Designing a minibinder against a bacterial nitrate reductase delta subunit

The chemical problem at this site on the nitrate reductase delta subunit was how to cover a helical patch of alanine, leucine, isoleucine and serine while accommodating the acidic and basic side chains around it. Burying hydrocarbon is generally favorable, but taking water away from a charged group carries a cost.

Target sequence: MSDPGVTEQLRAAAALLLQPPDERTSSILQSASGERLDPGEARQDFYDTFCIPRSGRYIPPYRHVMLGARELRDYWYFPPPRYNGGDGLVSWYETIGFDVSRLNADVLLTGPNRPLDHLGYLLAFLSTVARSTDENSELFELGSTFAEEFLSEWPRRYVSLLSRANSVYLHLVADALNEALDRVNEYFPPQAIKNVEDMQGETSGVVAD

Starting binder, 77 residues: SPLSEQEKERIRDAFYEVLEAYADRDDDSDDDELIEAIIELAAALAKGMTREQRIELITIVFDVYIEFSDEYKSRRQ

Modelled complex:
């Protein structure tokens, strides 16, 4: 019954990662946060950080890249992105008819060669799963398995990197993302799977938690 | 301390009431009045909140705004 919160938080966090703020959304964010937010600076922070690899401020929002990211004193190394680095998500997205091309995403984040493991896509997918759990309880297990595999540790590292930026906008994104991840852990908890050799009959019906 | 689920629902309902008050208008200039009303309500609520609660408020308001944008697109037939 108590599921609308996670759906909305995931959708909002996904939107912040996928679309630049404009004058209207910047005014809304400023109003709700109590922080001064300049629309032009916020828009530039979005593009430099999420979209433009040569900006000097780029933090690649892709799981396959972030899993290989390493901190070397004051420098973060990001391995080169691979066009097919997110191809393992095709079957997951198809399970519920999730189509990334229907998302409201900036043109720089869309296209046939963009990897499917963008954090915004992962969050939007899980938001869709969360919305559907009332009608299909099997989706709780799908959501928990997905979160454990694709959203375990690296998104908190991403939050940490955003929090280091000298940007009010990126700090708001980081805080919203961090909160959304807390709700994922509550709604789609990771599963501690114990050894089940002595429980062969229950493998299908119970492991959904 | 975070907002309770009851508080979040009441806040969401308040933003939906603002949205509904402007949904029946036929004047395109009403979109600016709707945005201003959303901004004013968000500012009023934020004054009584901690920073953690304001982050939750951002999520609520942004989600309501996303829903408005989807409804607006569907009316542009």
């Amino acid at each position: 019954m108590s599921d609308p919160g996670v759906t909305e938080q995931l959708r909002a966090a996904a939107a912040l990662l996928l679309q630049p703020p404009d004058e209207r959304t910047s005014s809304i964010l400023q109003s709700a946060s109590g922080e001064r937010l300049d629309p032009g600076e916020a828009r530039q922070d979005f593009y430099d950080t999420f979209c433009i690899p040569r900006s000097g401020r780029y933090i690649p929002p892709y799981r396959h890249v972030m899993l290989g990211a390493r901190e070397l004193r004051d420098y973060w190394y990001f391995p080169p992105p691979r066009y097919n680095g997110g191809d393992g998500l095709v079957s997951w997205y198809e399970t519920i008819g999730f189509d990334v091309s229907r998302l409201n995403a900036d043109v720089l984040l869309t296209g046939p060669n963009r990897p499917l493991d963008h954090l915004g896509y992962l969050l939007a997918f899980l938001s869709t799963v969360a919305r559907s759990t009332d009608e299909n309880s099997e989706l709780f297990e799908l959501g928990s398995t997905f979160a454990e595999e694709f959203l375990s540790e690296w998104p908190r590292r991403y939050v940490s990197l955003l929090s280091r930026a000298n940007s009010v906008y990126l700090h708001l994104v980081a805080d919203a993302l961090n909160e959304a991840l807390d709700r994922v852990n509550e709604y789609f908890p990771p599963q501690a799977i114990k050894n089940v050799e002595d429980m062969q009959g229950e493998t299908s019906g119970v492991v959904a938690d | 301390s975070p907002l309770s689920e009851q508080e979040k629902e009441r806040i969401r309902d308040a933003f939906y009431e603002v949205l509904e008050a402007y949904a029946d208008r036929d004047d395109d200039s009403d979109d600016d009045e709707l945005i201003e009303a959303i901004i004013e309500l968000a500012a009023a609520l934020a004054k009584g909140m901690t920073r953690e609660q304001r982050i939750e408020l951002i999520t609520i308001v942004f989600d309501v705004y996303i829903e408005f944008s989807d409804e607006y697109k569907s009316r542009r037939q």

The binder met the target mainly through its second and third helices. All structures and effects on binding described here were computed, not measured.

In the A42Y+A46G+I55P mutant, predicted binding was far weaker than in the starting design. Binder Ala42 had rested against target Ser31 and Ala32, Ala46 against target Ala32, and Ile55 against target Asp175 and Glu179. The mutant could not be placed reliably. Tyrosine could crowd a close contact, glycine loosen helix 2 and proline disrupt helix 3, but their effects could not be separated. The start remained the working design.

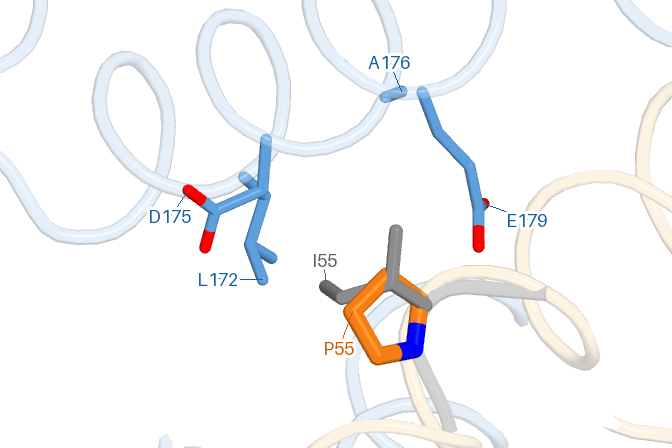
I55P overlaid on the earlier pose, with the old side chain gray, the new one orange, and target Leu172, Asp175, Ala176 and Glu179 blue. In every panel, a dashed line is a polar contact in that particular model; the text goes by what most predictions agree on, which may be fewer bonds.

E52K left the design a stronger predicted binder. Glu52, on binder helix 3, had only grazed target Glu179, whereas lysine formed a salt bridge with it. Binder Ile55 also picked up packing against target Ala176. Giving an acidic neighbor an opposite charge probably explained the gain, and E52K entered the working design.

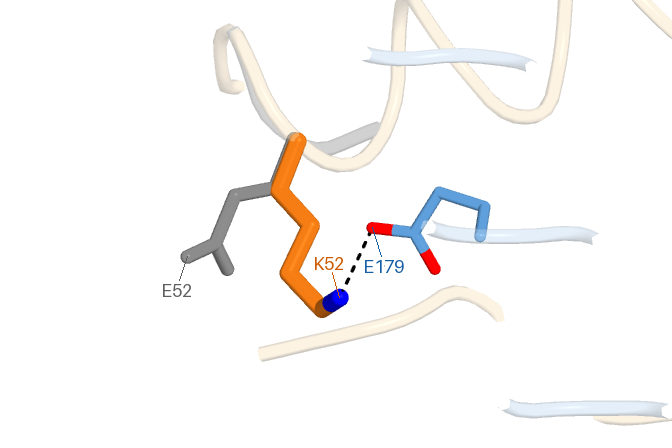
E52K beside target Glu179.

I58R was a large predicted loss for binding and was dropped. Binder Ile58, in helix 3, had packed against target Ala32 and Ser33, and with arginine no dependable arrangement emerged. The likely difficulty was burying a long, charged side chain where hydrocarbon had fitted.

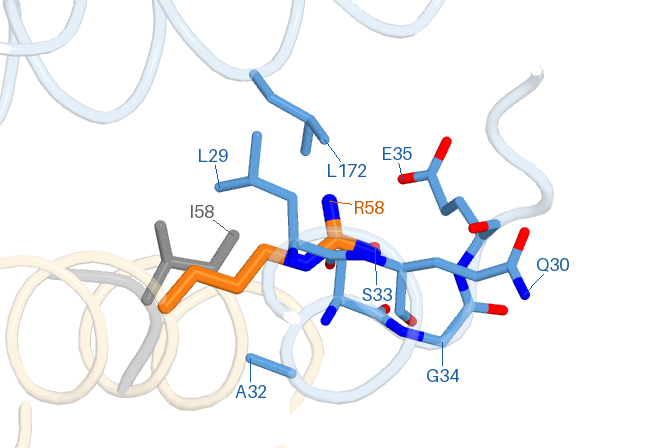
I58R overlaid on the earlier pose, near target Leu29, Ala32, Ser33 and Leu172.

With A42H installed, the binder was predicted to be far inferior to the working design. The methyl group of binder Ala42 had fitted against target Ser31 and Ala32, while the histidine mutant had no convincing docked position. Helix 2 seemed to approach too closely here to admit a ring, which also fitted the earlier mutant containing tyrosine. Alanine stayed.

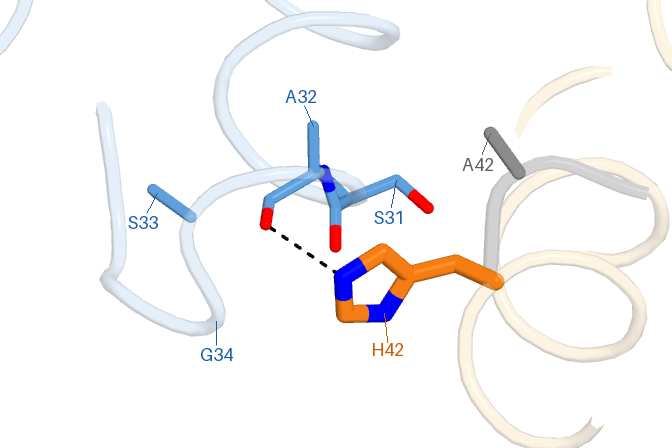
A42H beside target Ser31, Ala32, Ser33 and Gly34.

Against this target, the I39H mutant was modelled as a far worse binder than the working design. Ile39, on binder helix 2, had packed against target Ser27 and Ile28 and made a backbone hydrogen bond to Ser31. Histidine touched and hydrogen-bonded to Ser31 but gave up the other packing. Salt bridges from binder Arg12 to target Glu8 and from binder Asp32 to target Arg24 also disappeared, suggesting that the ring shifted how the binder sat. It was not kept.

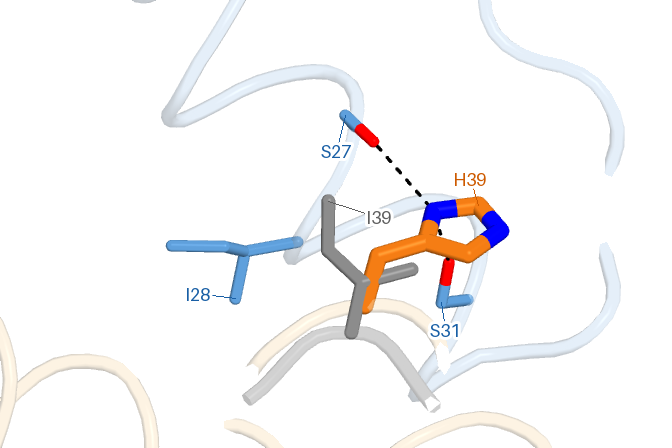
I39H near target Ser27, Ile28 and Ser31.

In the R51A mutant, the computed hold on the target was much weaker than in the working design. Binder Arg51 had reached from helix 3 to form salt bridges with target Glu35 and Asp175. Alanine made no lasting contact, and binder Ile55 lost its packing against target Ala176. Those acids apparently needed a long, positive partner, and arginine was retained.

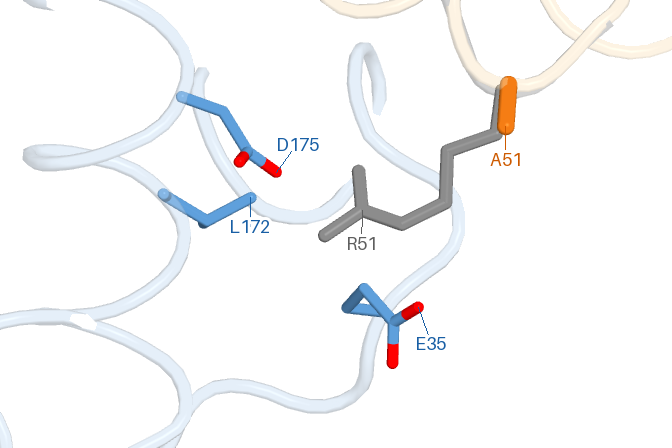
R51A with target Glu35, Leu172 and Asp175.

R54V left the design a much weaker predicted binder and was discarded. Binder Arg54 had lain against target Ser33, while the valine mutant's placement was uncertain. Valine is short, uncharged and a relatively poor helix former, any of which might have mattered in helix 3.

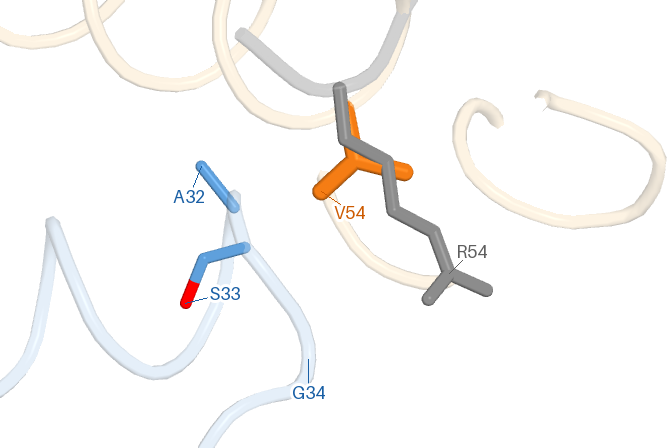
R54V overlaid on the earlier pose, near target Ala32, Ser33 and Gly34.

R54F+D63V+Y65K was a large loss for modelled binding. Along binder helix 3, Arg54 had contacted target Ser33, Asp63 had paired with target Arg11 beside Glu8, and Tyr65 had covered target Thr25 and Ile28. No trustworthy complex was obtained. Losing the charge at 54 or the aromatic cover at 65 could have hurt, but no single substitution could be blamed, and none was kept.

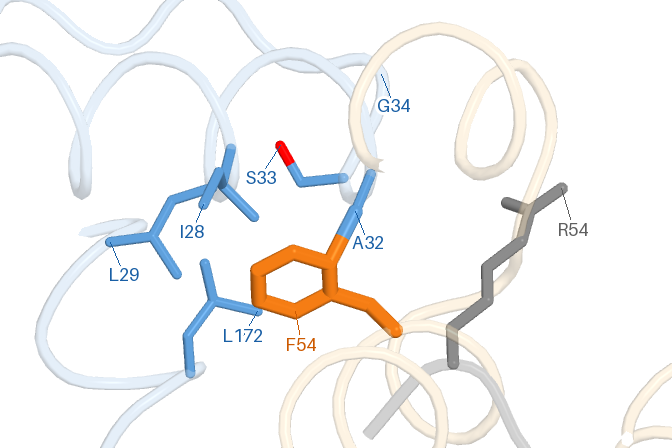
R54F near target Ile28, Leu29, Ala32, Ser33 and Leu172.

With D63I installed, the binder was predicted to be superior to the working design. Binder Asp63 had made its salt bridge with target Arg11 at the price of sitting against the like charge of Glu8. Isoleucine packed against target Glu8, Arg11 and Ala12, and binder Thr59 gained contact with that glutamate. Charged residues have hydrocarbon stems, and covering these while removing repulsion probably outweighed the lost bridge. D63I was carried forward.

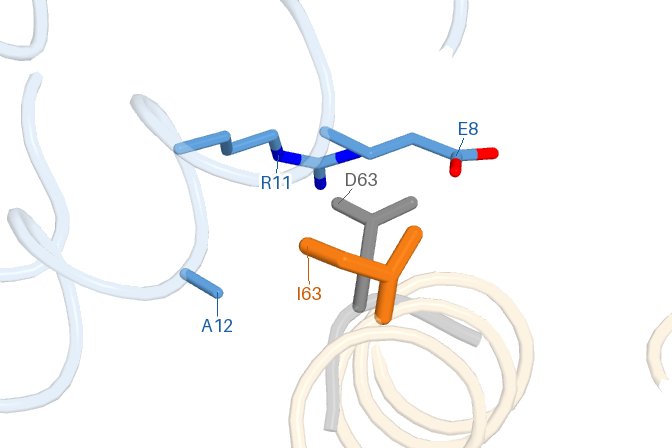
D63I beside target Glu8, Arg11 and Ala12.

Toward the target, the I66L mutant was computed to be about as good a binder as the working design. Either side chain, far along binder helix 3, only brushed target Arg11 and Ala15, so moving its branch presumably mattered little. Ile66 stayed.

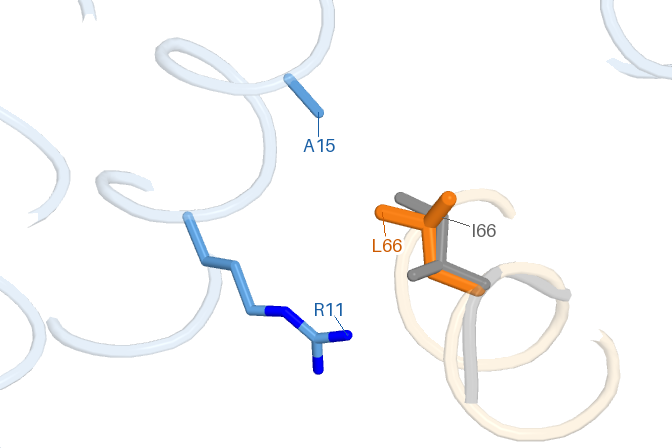
I66L near target Arg11 and Ala15.

In the R51Q mutant, predicted binding was far weaker than in the working design, where binder Arg51 formed a salt bridge with target Asp175. The glutamine mutant had no well-defined binding mode and was set aside. Together with R51A, this suggested that a neutral side chain, even a polar one, could not replace arginine's charge and reach.

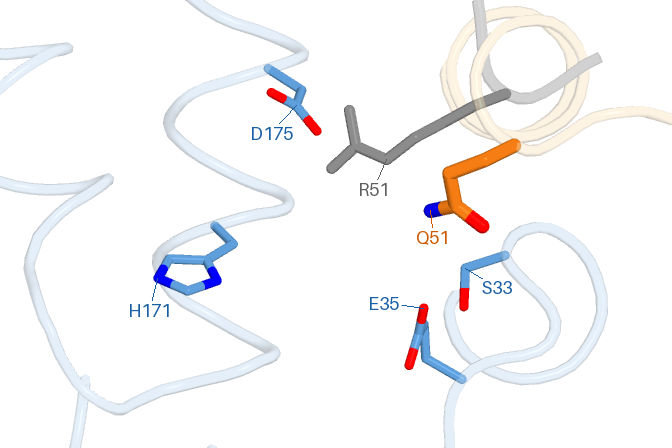
R51Q with target Ser33, Glu35, His171 and Asp175.

F62Y made the design a stronger predicted binder. Phe62, on binder helix 3, had contacted target Ala12, Leu16 and Thr25. Tyrosine kept Leu16 and Thr25 and exchanged Ala12 for Ala15 and Leu29, while binder Arg12 gained packing against target Glu8. No hydrogen bond appeared for the hydroxyl, so better seating of the ring was the likelier explanation. F62Y joined the working design.

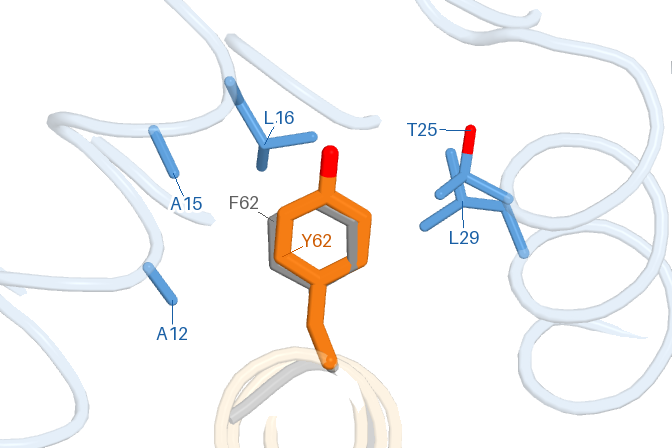
F62Y among target Ala12, Ala15, Leu16, Thr25 and Leu29.

With Y16R installed, the binder was expected to be inferior to the working design. Neither residue at this position in binder helix 1 touched the target consistently, so direct contacts did not explain the result. Binder Ile58 did lose its packing against target Leu29, perhaps through a change within the binder's fold. Tyr16 was retained.

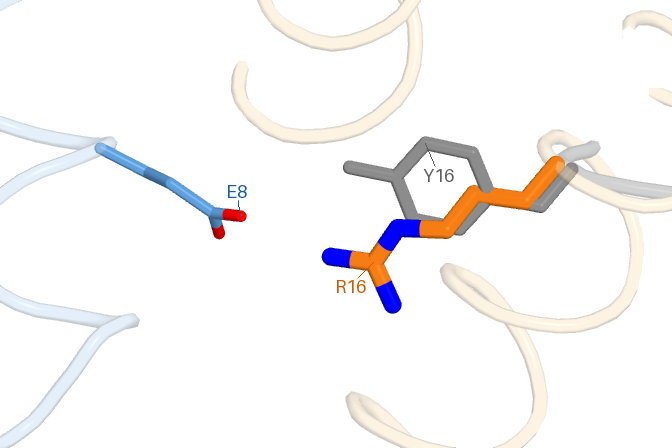
Y16R shown with target Glu8.

For this target, the I39S+R54K+I58M mutant was a better predicted binder than the working design. Binder Ile39 had contacted target Ser27 and Ser31, whereas serine hydrogen-bonded to Ser27. Binder Lys54 kept the positive charge and the packing against target Ser33, though not arginine's hydrogen bond to its backbone. Binder Met58 retained target Leu29 and Ala32 and traded Ser33 for Leu172.

Elsewhere, binder Thr59 and Tyr62 gained target Ala176 and Ala12, respectively. Binder Ile55 lost target Ala176 and Glu179, and binder Ala43 lost a backbone hydrogen bond to target Ser31. Serine's compactness or methionine's flexible, nonpolar reach may have helped, but the credit belonged to the set, which was kept whole.

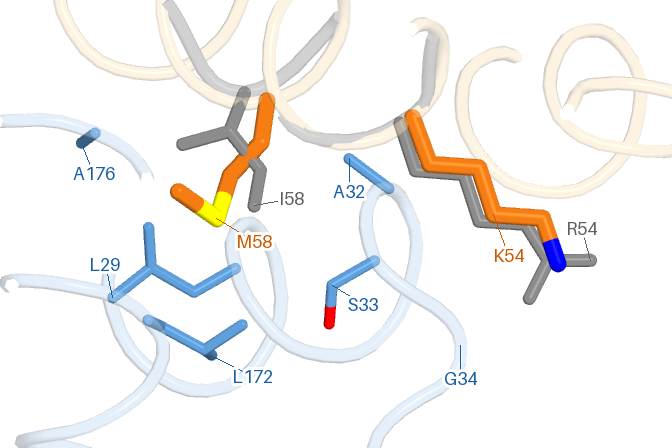
I58M and R54K near target Leu29, Ala32, Ser33 and Leu172.

In the T59L mutant, modelled binding was about as strong as in the working design. Thr59, on binder helix 3, had touched target Ala12 and Ala176, and leucine added Gln9 and Glu179. Binder Glu56 gained packing against that glutamate while Lys52 lost it, and binder Asp32 lost its salt bridge to target Arg24. The changes apparently cancelled, and threonine stayed.

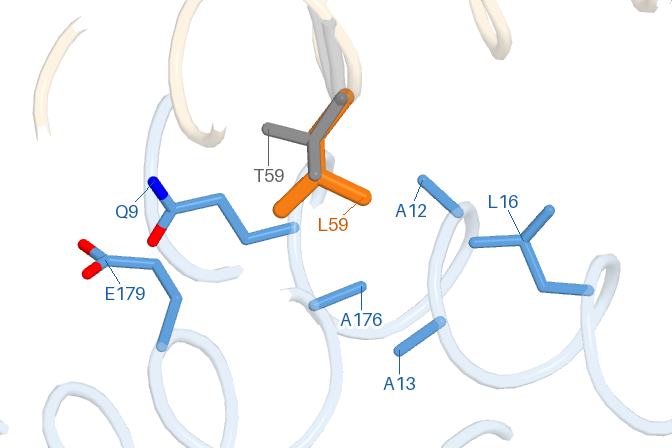
T59L among target Gln9, Ala12, Ala176 and Glu179.

The best design overall carried I39S+E52K+R54K+I58M+F62Y+D63I. It was predicted to bind far better than the start, with a confidently modelled interface.

Final sequence: SPLSEQEKERIRDAFYEVLEAYADRDDDSDDDELIEAISELAAALAKGMTRKQKIELMTIVYIVYIEFSDEYKSRRQ

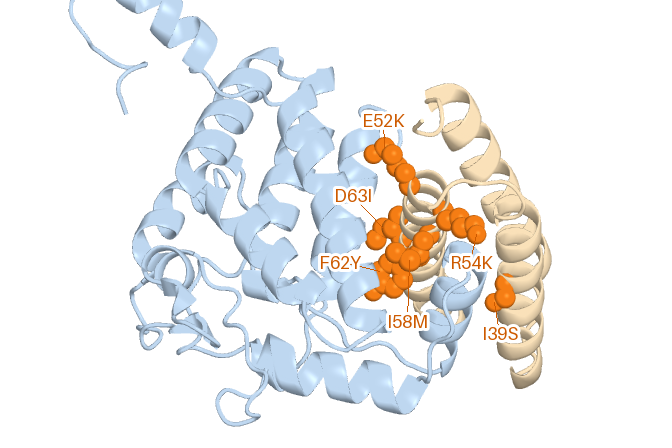
The final complex, with the target pale blue, the binder pale orange and side chains that differ from the start as orange spheres.

The predictions favored a largely nonpolar center on binder helix 3: tyrosine at 62 against target Ala12, Ala15, Leu16, Thr25 and Leu29, isoleucine at 63 across target Glu8 and Arg11, and a hydrophobic residue at 58. Binder Ile38, Val61 and Tyr65 covered target Ile28, though none was tested alone. Helix 2 was best served by a small alanine at 42, while serine at 39 was supported only together with Lys54 and Met58.

Around that center, the predictions favored long, positive binder side chains: Arg51 facing target Glu35 and Asp175, Lys52 facing target Glu179, and lysine or arginine at 54 over target Ser33. They disfavored rings at 39 and 42, arginine at 16 or 58, shorter neutral residues at 51 or 54, and acids at 52 or 63 beside the target's glutamates.